The target is methylated-DNA--[protein]-cysteine S-methyltransferase.

Target sequence: MKTQSPKSFTERVHEIVAQIPKGEVLTYKQVAIMAGKPQAARAVGMIMSKNRSPKIPCHRVIRTDGKMGGYAMGGIERKKQILKEEGYEAL

Starting nanobody, numbered sequentially along the chain: EVQLVESGGGLVQPGRSLTLSCAASGFVSSSDLMGWYRQAPGKQRELVAAIINPVPSYADSVKGRFTISRDNAKNSIYLQMNSLRPEDTALYYCALWRERRTGGRPYVVDYWGQGTQVTVSS

Predicted structure:
């Protein structure tokens, strides 16, 4: 019996990030661990930077140190504004 | 300091189900990632499923058959394992990654349980 093709790392990252509820965040490190490549936080960042789909809430992924990281759809200040409107309190 | 205690392992026939439990003692934040690893004889430990907040993830080999869940009131996570196969035979470990705001050790499990054995054999 042929096994089904495994999902790509990009697909797994998108699936995880799509599930982050409004008002919540995950870190790039947490997404990388959950996607099965614990050392690939930088690759998660690159995937988020290339995302143009509104179904993938990439603004809800932040750095482990609590800083925002980049945001392709309007920069860091736009990301902070969206998170605040969603109820996330940055520390 | 956290201690993780797994339970629910056993010997089952292929196609049957088991539920694993992992109870944490000590402080566990809702921001901590928790999950299940497994290690079959002669193999490396592999991540099976992880959960943080309501967001779960699964290894490809178990997706659609296994379900991870978390009960914050009991400081516990669970792994519902359906349609078990002989290839699922392994020692199953509970794991916790502590949320660290200063960037800590980014890829290291902070606490491990001692494991519970699952054996799937006809």
């Amino acid at each position: 019996m042929k096994t089904q093709s495994p999902k790509s790392f990009t697909e797994r990252v998108h699936e995880i990030v799509a599930q982050i509820p409004k008002g919540e965040v995950l870190t790039y490190k947490q997404v990388a661990i959950m996607a099965g490549k614990p050392q690939a936080a930088r690759a998660v960042g690159m995937i988020m930077s290339k995302n143009r789909s509104p179904k993938i809430p990439c603004h809800r992924v932040i750095r482990t140190d609590g800083k925002m990281g980049g945001y392709a759809m309007g920069g860091i200040e736009r990301k902070k504004q969206i998170l605040k409107e969603e109820g996330y309190e940055a520390l | 300091e956290v201690q993780l205690v797994e339970s629910g392992g056993g010997l089952v026939q292929p196609g049957r189900s088991l539920t694993l439990s992992c109870a944490a003692s000590g402080f566990v934040s809702s921001s901590d990632l928790m999950g299940w690893y497994r290690q079959a004889p002669g193999k490396q430990r592999e991540l099976v499923a992880a959960i943080i907040n309501p967001v779960p993830s699964y290894a490809d080999s178990v997706k659609g058959r296994f379900t991870i869940s978390r009960d914050n009131a009991k400081n516990s996570i669970y792994l519902q394992m359906n349609s078990l196969r002989p290839e699922d035979t392994a020692l199953y470990y509970c794991a916790l990654w502590r949320e660290r705001r200063t960037g800590g050790r980014p890829y290291v499990v902070d606490y491990w349980g001692q494991g519970t054995q699952v054996t799937v054999s006809s």

Every structure and every effect on binding described here is a computed prediction, with no measurement behind it.

The first variant carries I52F in the binder's CDR2, where the isoleucine rests against target residues L26 and M34. Predicted affinity is lower than for the starting design. The variant cannot be placed reliably on the target, so its contacts are unknown, but an aromatic ring may be too bulky for this hydrophobic spot.

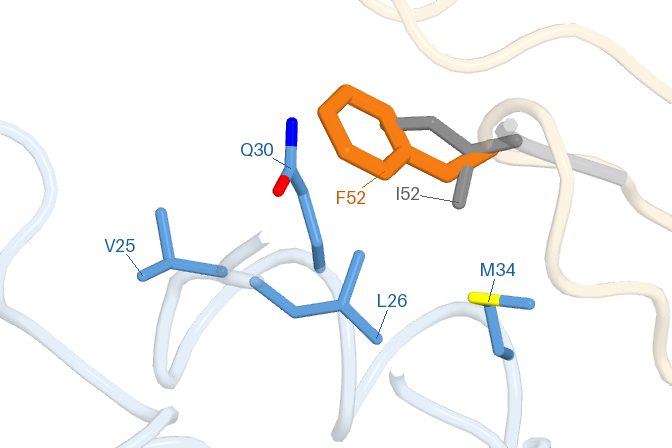
I52F beside target V25, L26, Q30 and M34, with the old side chain in gray, the new one in orange and target residues in blue. Throughout, dashed lines are the polar contacts of just the one model drawn; the text goes by what most predictions agree on, which may be fewer bonds.

L33W changes a CDR1 leucine that lies against target I33 and M34. The mutation is predicted to impair binding severely, and no dependable binding mode emerges. Tryptophan is also hydrophobic, but probably needs more room than the face of this target helix allows.

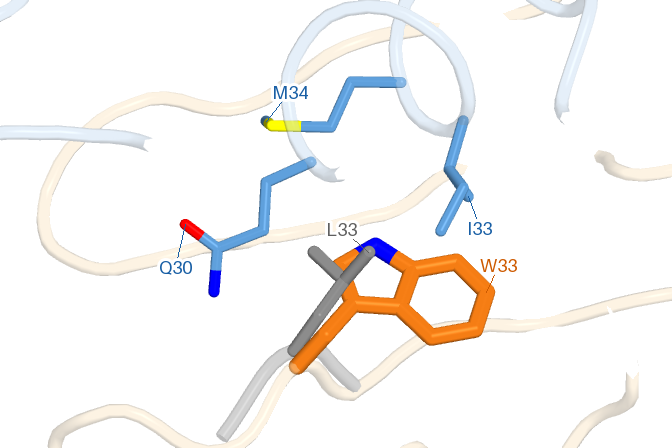
L33W, laid onto the earlier design's pose, with target Q30, I33 and M34.

The next variant combines S57H in CDR2 with Y107E in CDR3. S57 touches target I16 and M34 and hydrogen bonds to the M34 backbone, while Y107 lies across target K29, P38 and Q39. The pair comes out far behind in the prediction. Its placement is uncertain, and this variant alone cannot show which mutation is responsible.

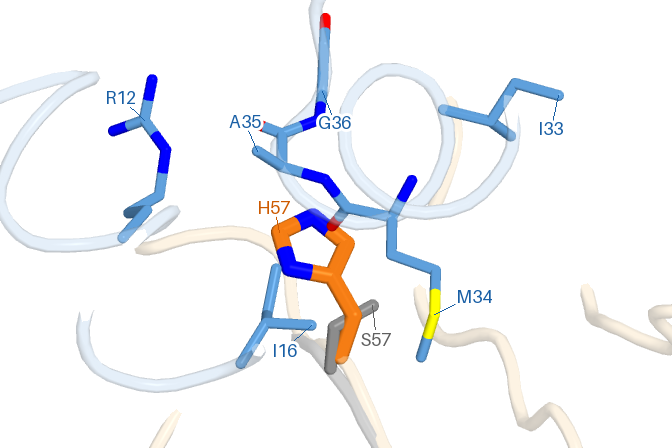
S57H, superposed on the earlier design's pose, with target R12, I16, I33, M34, A35 and G36.

W97T and P106S both alter CDR3. The tryptophan contacts target I33, whereas the proline has no consistent partner on the target. Together they are predicted to destabilize the complex greatly, leaving no trustworthy pose. A polar threonine may be a poor neighbor for the isoleucine, though the proline's replacement could also matter.

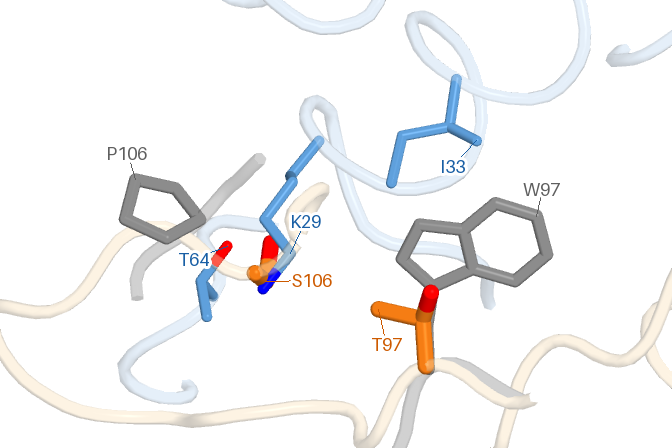
W97T and P106S, laid onto the earlier design's pose, with target K29, I33 and T64.

S31G removes the side chain of a CDR1 serine whose backbone hydrogen bonds to target Q30. Predicted affinity is essentially unchanged, and the serine stays. Glycine makes the same bond, which suggests that the main chain does the work here.

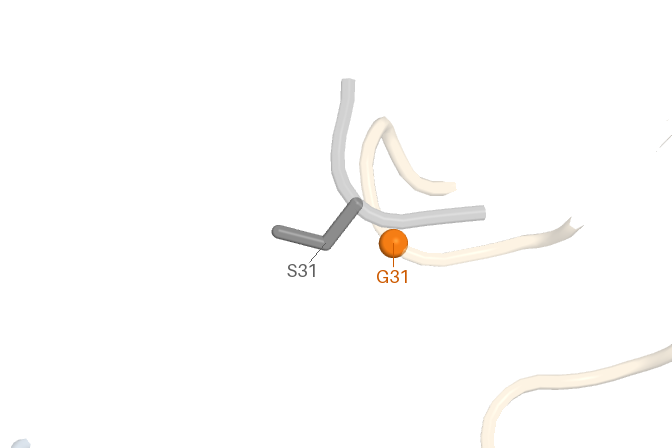
S31G, with no target residue close enough to be drawn.

W97T is now paired with V108T, also in CDR3. W97 leans on target I33, and V108 makes no lasting target contact in the starting design. Predicted affinity is much lower, and the binder's position is unresolved. Both variants containing W97T fare badly, which points to that threonine without isolating it.

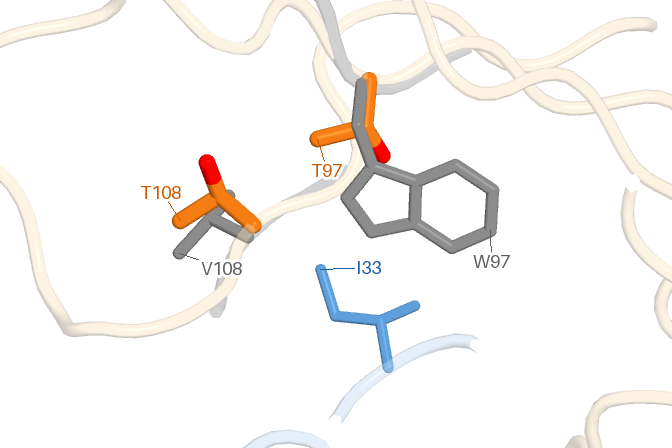
W97T and V108T with target I33.

Y107E alone replaces the CDR3 tyrosine that covers target K29, P38 and Q39. It is predicted to improve binding, and this variant becomes the best design so far. The glutamate only grazes target P38, so direct contacts do not explain the gain, although a negative charge may suit the surroundings of target K29. The result also implicates S57H in the earlier loss with S57H and Y107E.

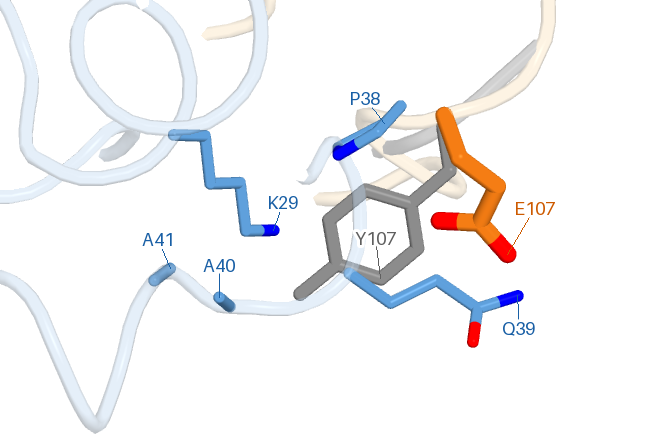
Y107E with target K29, P38, Q39, A40 and A41.

On top of Y107E come I52V in CDR2 and W97V in CDR3. The old isoleucine meets target L26 and M34, and the tryptophan meets target I33. The variant comes out ahead in the prediction, and both mutations are carried forward. V52 keeps its partners and adds target Q30, while V97 only brushes I33. Binder framework residue L47 now reaches I33 too, and binder R101 approaches the similarly charged target K29. Smaller nonpolar side chains may let the binder settle closer, but neither mutation can be credited separately.

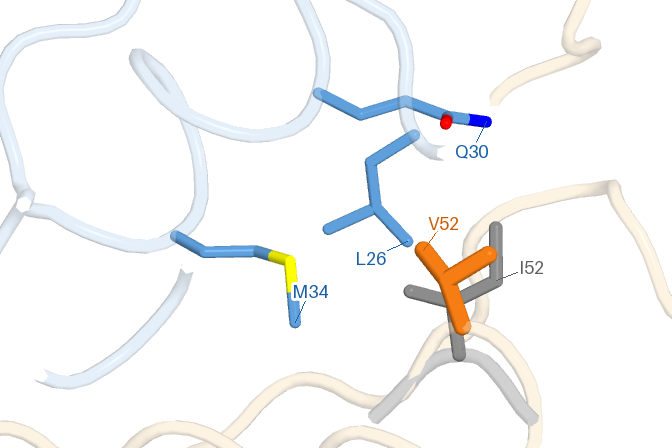
I52V with target L26, Q30 and M34.

V108I enlarges a CDR3 valine that by now sits against target I33 and P38. The prediction puts it level with the best design so far, and it is not kept. Isoleucine touches the same residues, so its extra carbon seems to add little. Elsewhere, target R12 gains a backbone hydrogen bond with binder Y58 but also lies near the positive charge of binder K63.

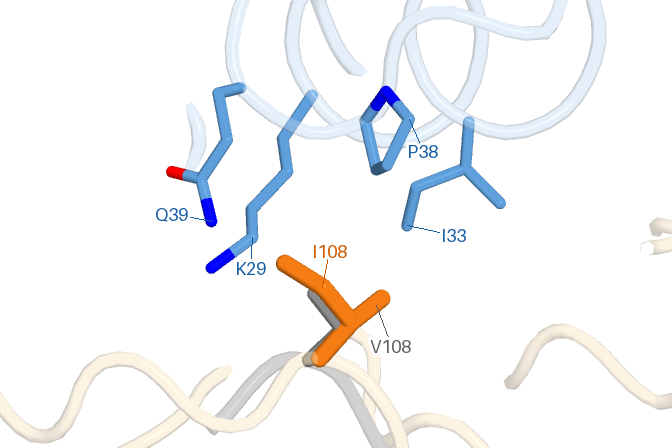
V108I with target K29, I33, P38 and Q39.

S57V replaces the CDR2 serine that nestles against target I16 and M34 and bonds to the M34 backbone. It is predicted to diminish binding sharply, and no reliable pose is found. Valine lacks the hydroxyl and branches close to the main chain, so it may both lose the bond and crowd the site.

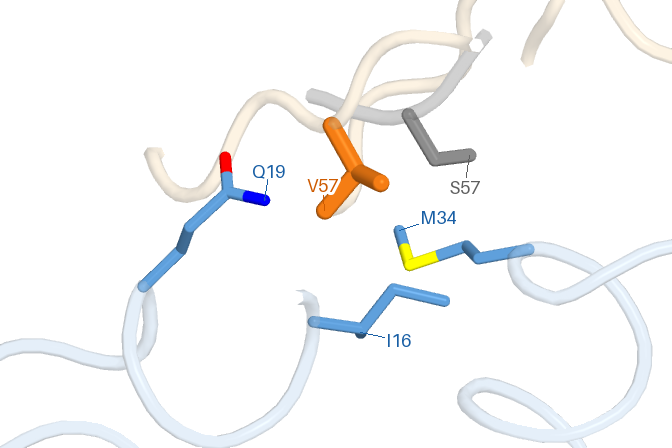
S57V with target I16, Q19 and M34.

P106S, this time alone, changes a CDR3 proline in only glancing contact with target Q39. Predicted binding holds steady, and the proline is retained. The serine finds no regular partner. This adds to the suspicion that W97T drove the loss when the two were paired, although the surrounding design has since changed.

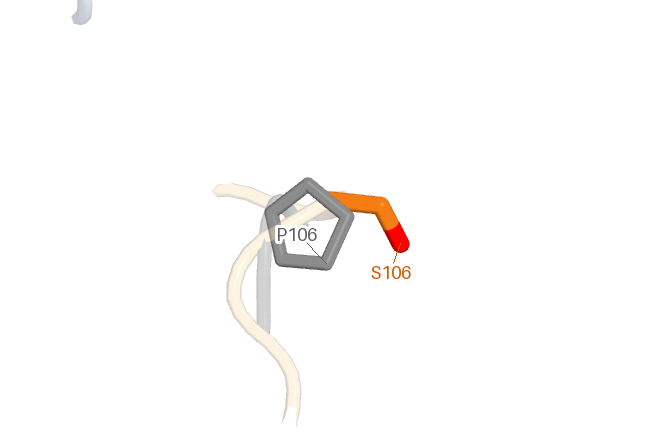
P106S, with no target residue near enough to be shown.

S57F puts an aromatic ring in place of the CDR2 serine beside target I16 and M34. Predicted affinity is far lower. The phenylalanine touches target M34 and A35, without the serine's I16 contact or hydrogen bond, and binder P56 loses its backbone bond to target Q19. New contacts form from binder L33, R100 and E107 to target Q30, Y88 and K29, respectively. Such scattered changes suggest that the ring fits only by disturbing the wider interface.

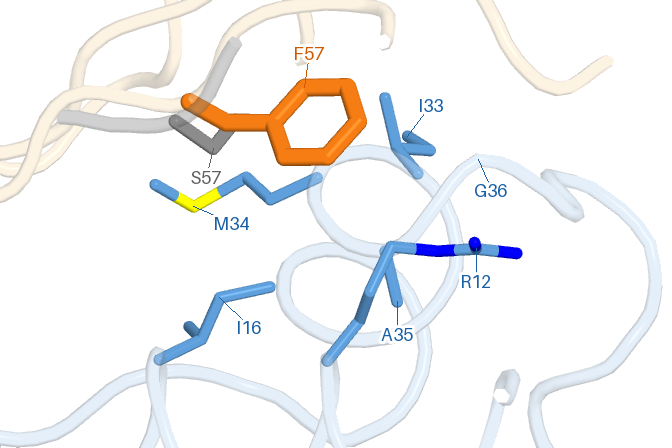
S57F with target R12, I16, I33, M34, A35 and G36.

P54S exchanges a CDR2 proline that rests on P21 in a target loop. The mutation is predicted to stabilize the complex and joins the best design so far. S54 hydrogen bonds to target E24 through both backbone and side chain, and binder N53 gains a bond to the backbone of target V25, while binder V55 leaves target M34. Proline has neither an amide hydrogen nor a hydroxyl to donate, so serine probably pairs better with this loop's polar groups.

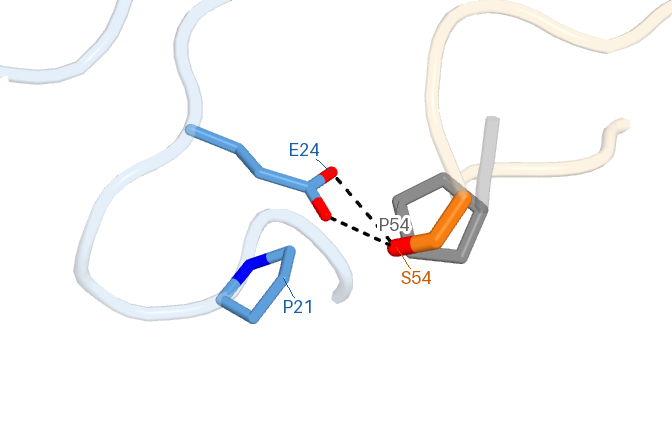
P54S with target P21 and E24.

V55F alters the neighboring CDR2 valine, which sits among target Q19, I20 and L26. The variant falls far behind in the prediction. The ring spreads over target I16, Q19, P21, L26 and M34, and binder L33 and A50 also reach M34. However, binder N53, S54 and P56 all lose hydrogen bonds that involve backbone atoms. The added hydrophobic contact apparently cannot repay the disruption of this polar network.

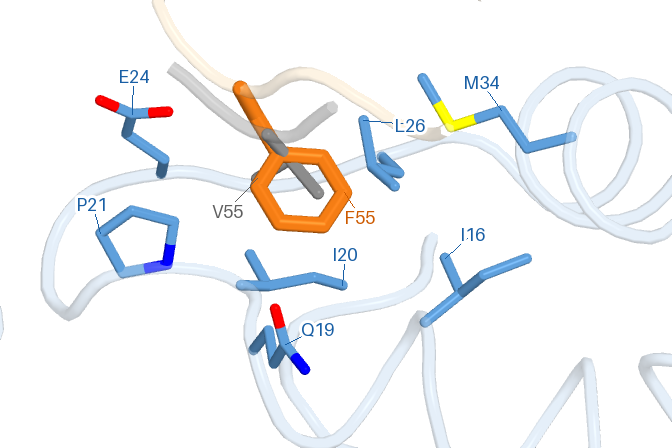
V55F with target I16, Q19, I20, P21, E24, L26 and M34.

L33V in CDR1 is combined with V108N in CDR3. Both original residues touch target I33, and V108 also touches target P38. The combination is predicted to impair binding. V33 contacts target Q30 and I33, while N108 keeps only P38. Binder L47, V52 and N53 lose their packing against target I33, L26 and E24, respectively, although N53 picks up L26 and binder A50 and V55 pick up M34. Thinner hydrophobic cover over target I33 is a plausible cause, but the two mutations cannot be separated.

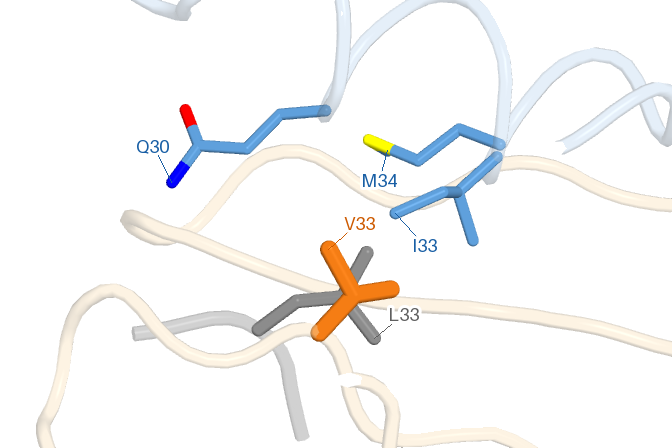
L33V with target Q30, I33 and M34.

S57L replaces the CDR2 serine, which in the best design so far lies against target M34. It is predicted to destabilize the complex substantially. Leucine reaches target I16 and M34, but the binder shifts. Binder N53 loses its packing and S54 its backbone bond to target E24, and V55 trades target Q19 for P21. Binder D60 gains a salt bridge to target K7 while nearing the negative E15. As with histidine, valine and phenylalanine, the likeliest problem is a lack of space.

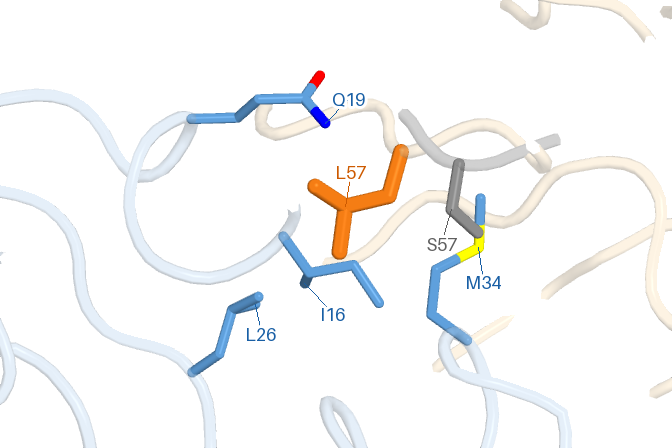
S57L with target I16, Q19, L26 and M34.

V52L lengthens the CDR2 side chain that contacts target L26, Q30 and M34. Predicted affinity is much lower, and the variant has no well-defined placement. Leucine is the same size as the original isoleucine, so shape probably matters as well as bulk: valine and isoleucine both branch at the first side-chain carbon, while leucine and phenylalanine widen farther out.

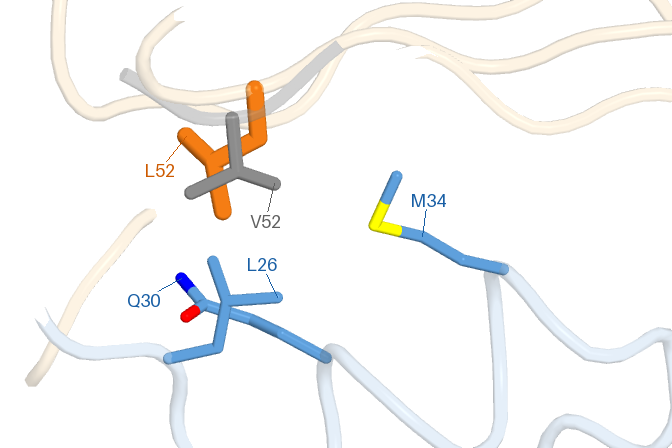
V52L with target L26, Q30 and M34.

V108Y introduces tyrosine where the CDR3 valine meets target I33 and P38. It comes out neither ahead nor behind in the prediction, so valine remains. Tyrosine keeps both partners, while binder L47 moves from target I33 to M34 and binder N53 stops packing against target E24. The position seems open enough to accept a large side chain without benefiting from it.

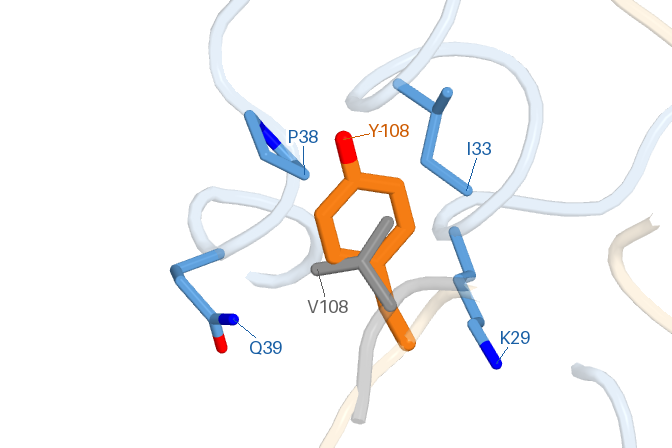
V108Y with target K29, I33, P38 and Q39.

N53T changes the CDR2 asparagine that lies against target E24 and hydrogen bonds to the backbone of target V25. Predicted affinity is about the same, and the mutation is not adopted. Threonine bonds to E24 instead, so one polar interaction may simply substitute for another.

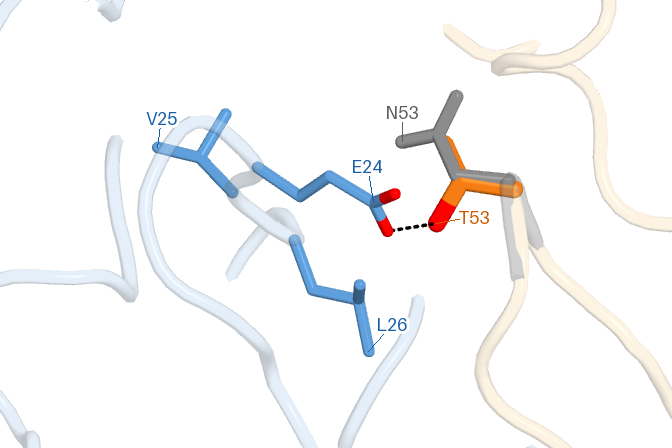
N53T with target E24, V25 and L26.

The best design overall carries I52V, P54S, W97V and Y107E. It comes out far ahead of the starting design in the prediction, and its interface is modelled with confidence.

Final sequence: EVQLVESGGGLVQPGRSLTLSCAASGFVSSSDLMGWYRQAPGKQRELVAAIVNSVPSYADSVKGRFTISRDNAKNSIYLQMNSLRPEDTALYYCALVRERRTGGRPEVVDYWGQGTQVTVSS

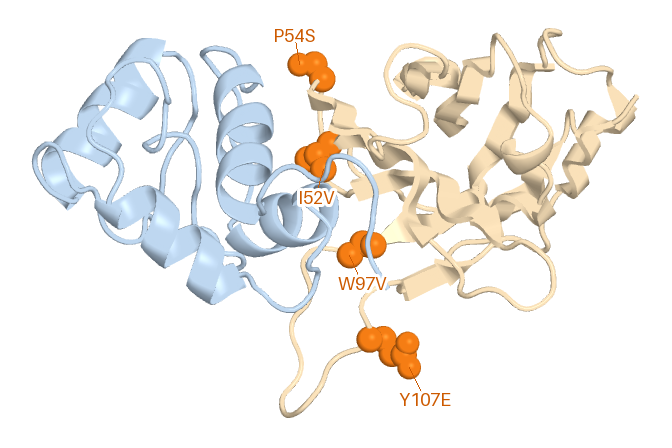
The whole final complex, with the target in pale blue, the binder in pale orange and the side chains that differ from the start as orange spheres.

For this target, the predictions favor a compact CDR2 that fits against target Q19, I20, L26 and M34 while hydrogen bonding to the loop at E24 and V25. On the binder, that means a small, beta-branched hydrophobic residue at 52, valine at 55 and serine at 57. Serine is preferred to proline at 54, and either asparagine or threonine serves at 53. Backbone bonds from binder S31 and P56 to target Q30 and Q19 support this core, as do salt bridges from framework D60 and K63 to target R12 and E15.

Around target I33, the predictions favor nonpolar cover from binder L33, L47, V97 and position 108, where valine, isoleucine and tyrosine do about equally well. They also prefer glutamate to tyrosine at binder position 107. The changes to avoid for predicted binding are tryptophan at 33, leucine or phenylalanine at 52, phenylalanine at 55 and larger replacements for serine at 57. Small polar residues at 97 and 108 also look unfavorable, though they appear only alongside other mutations.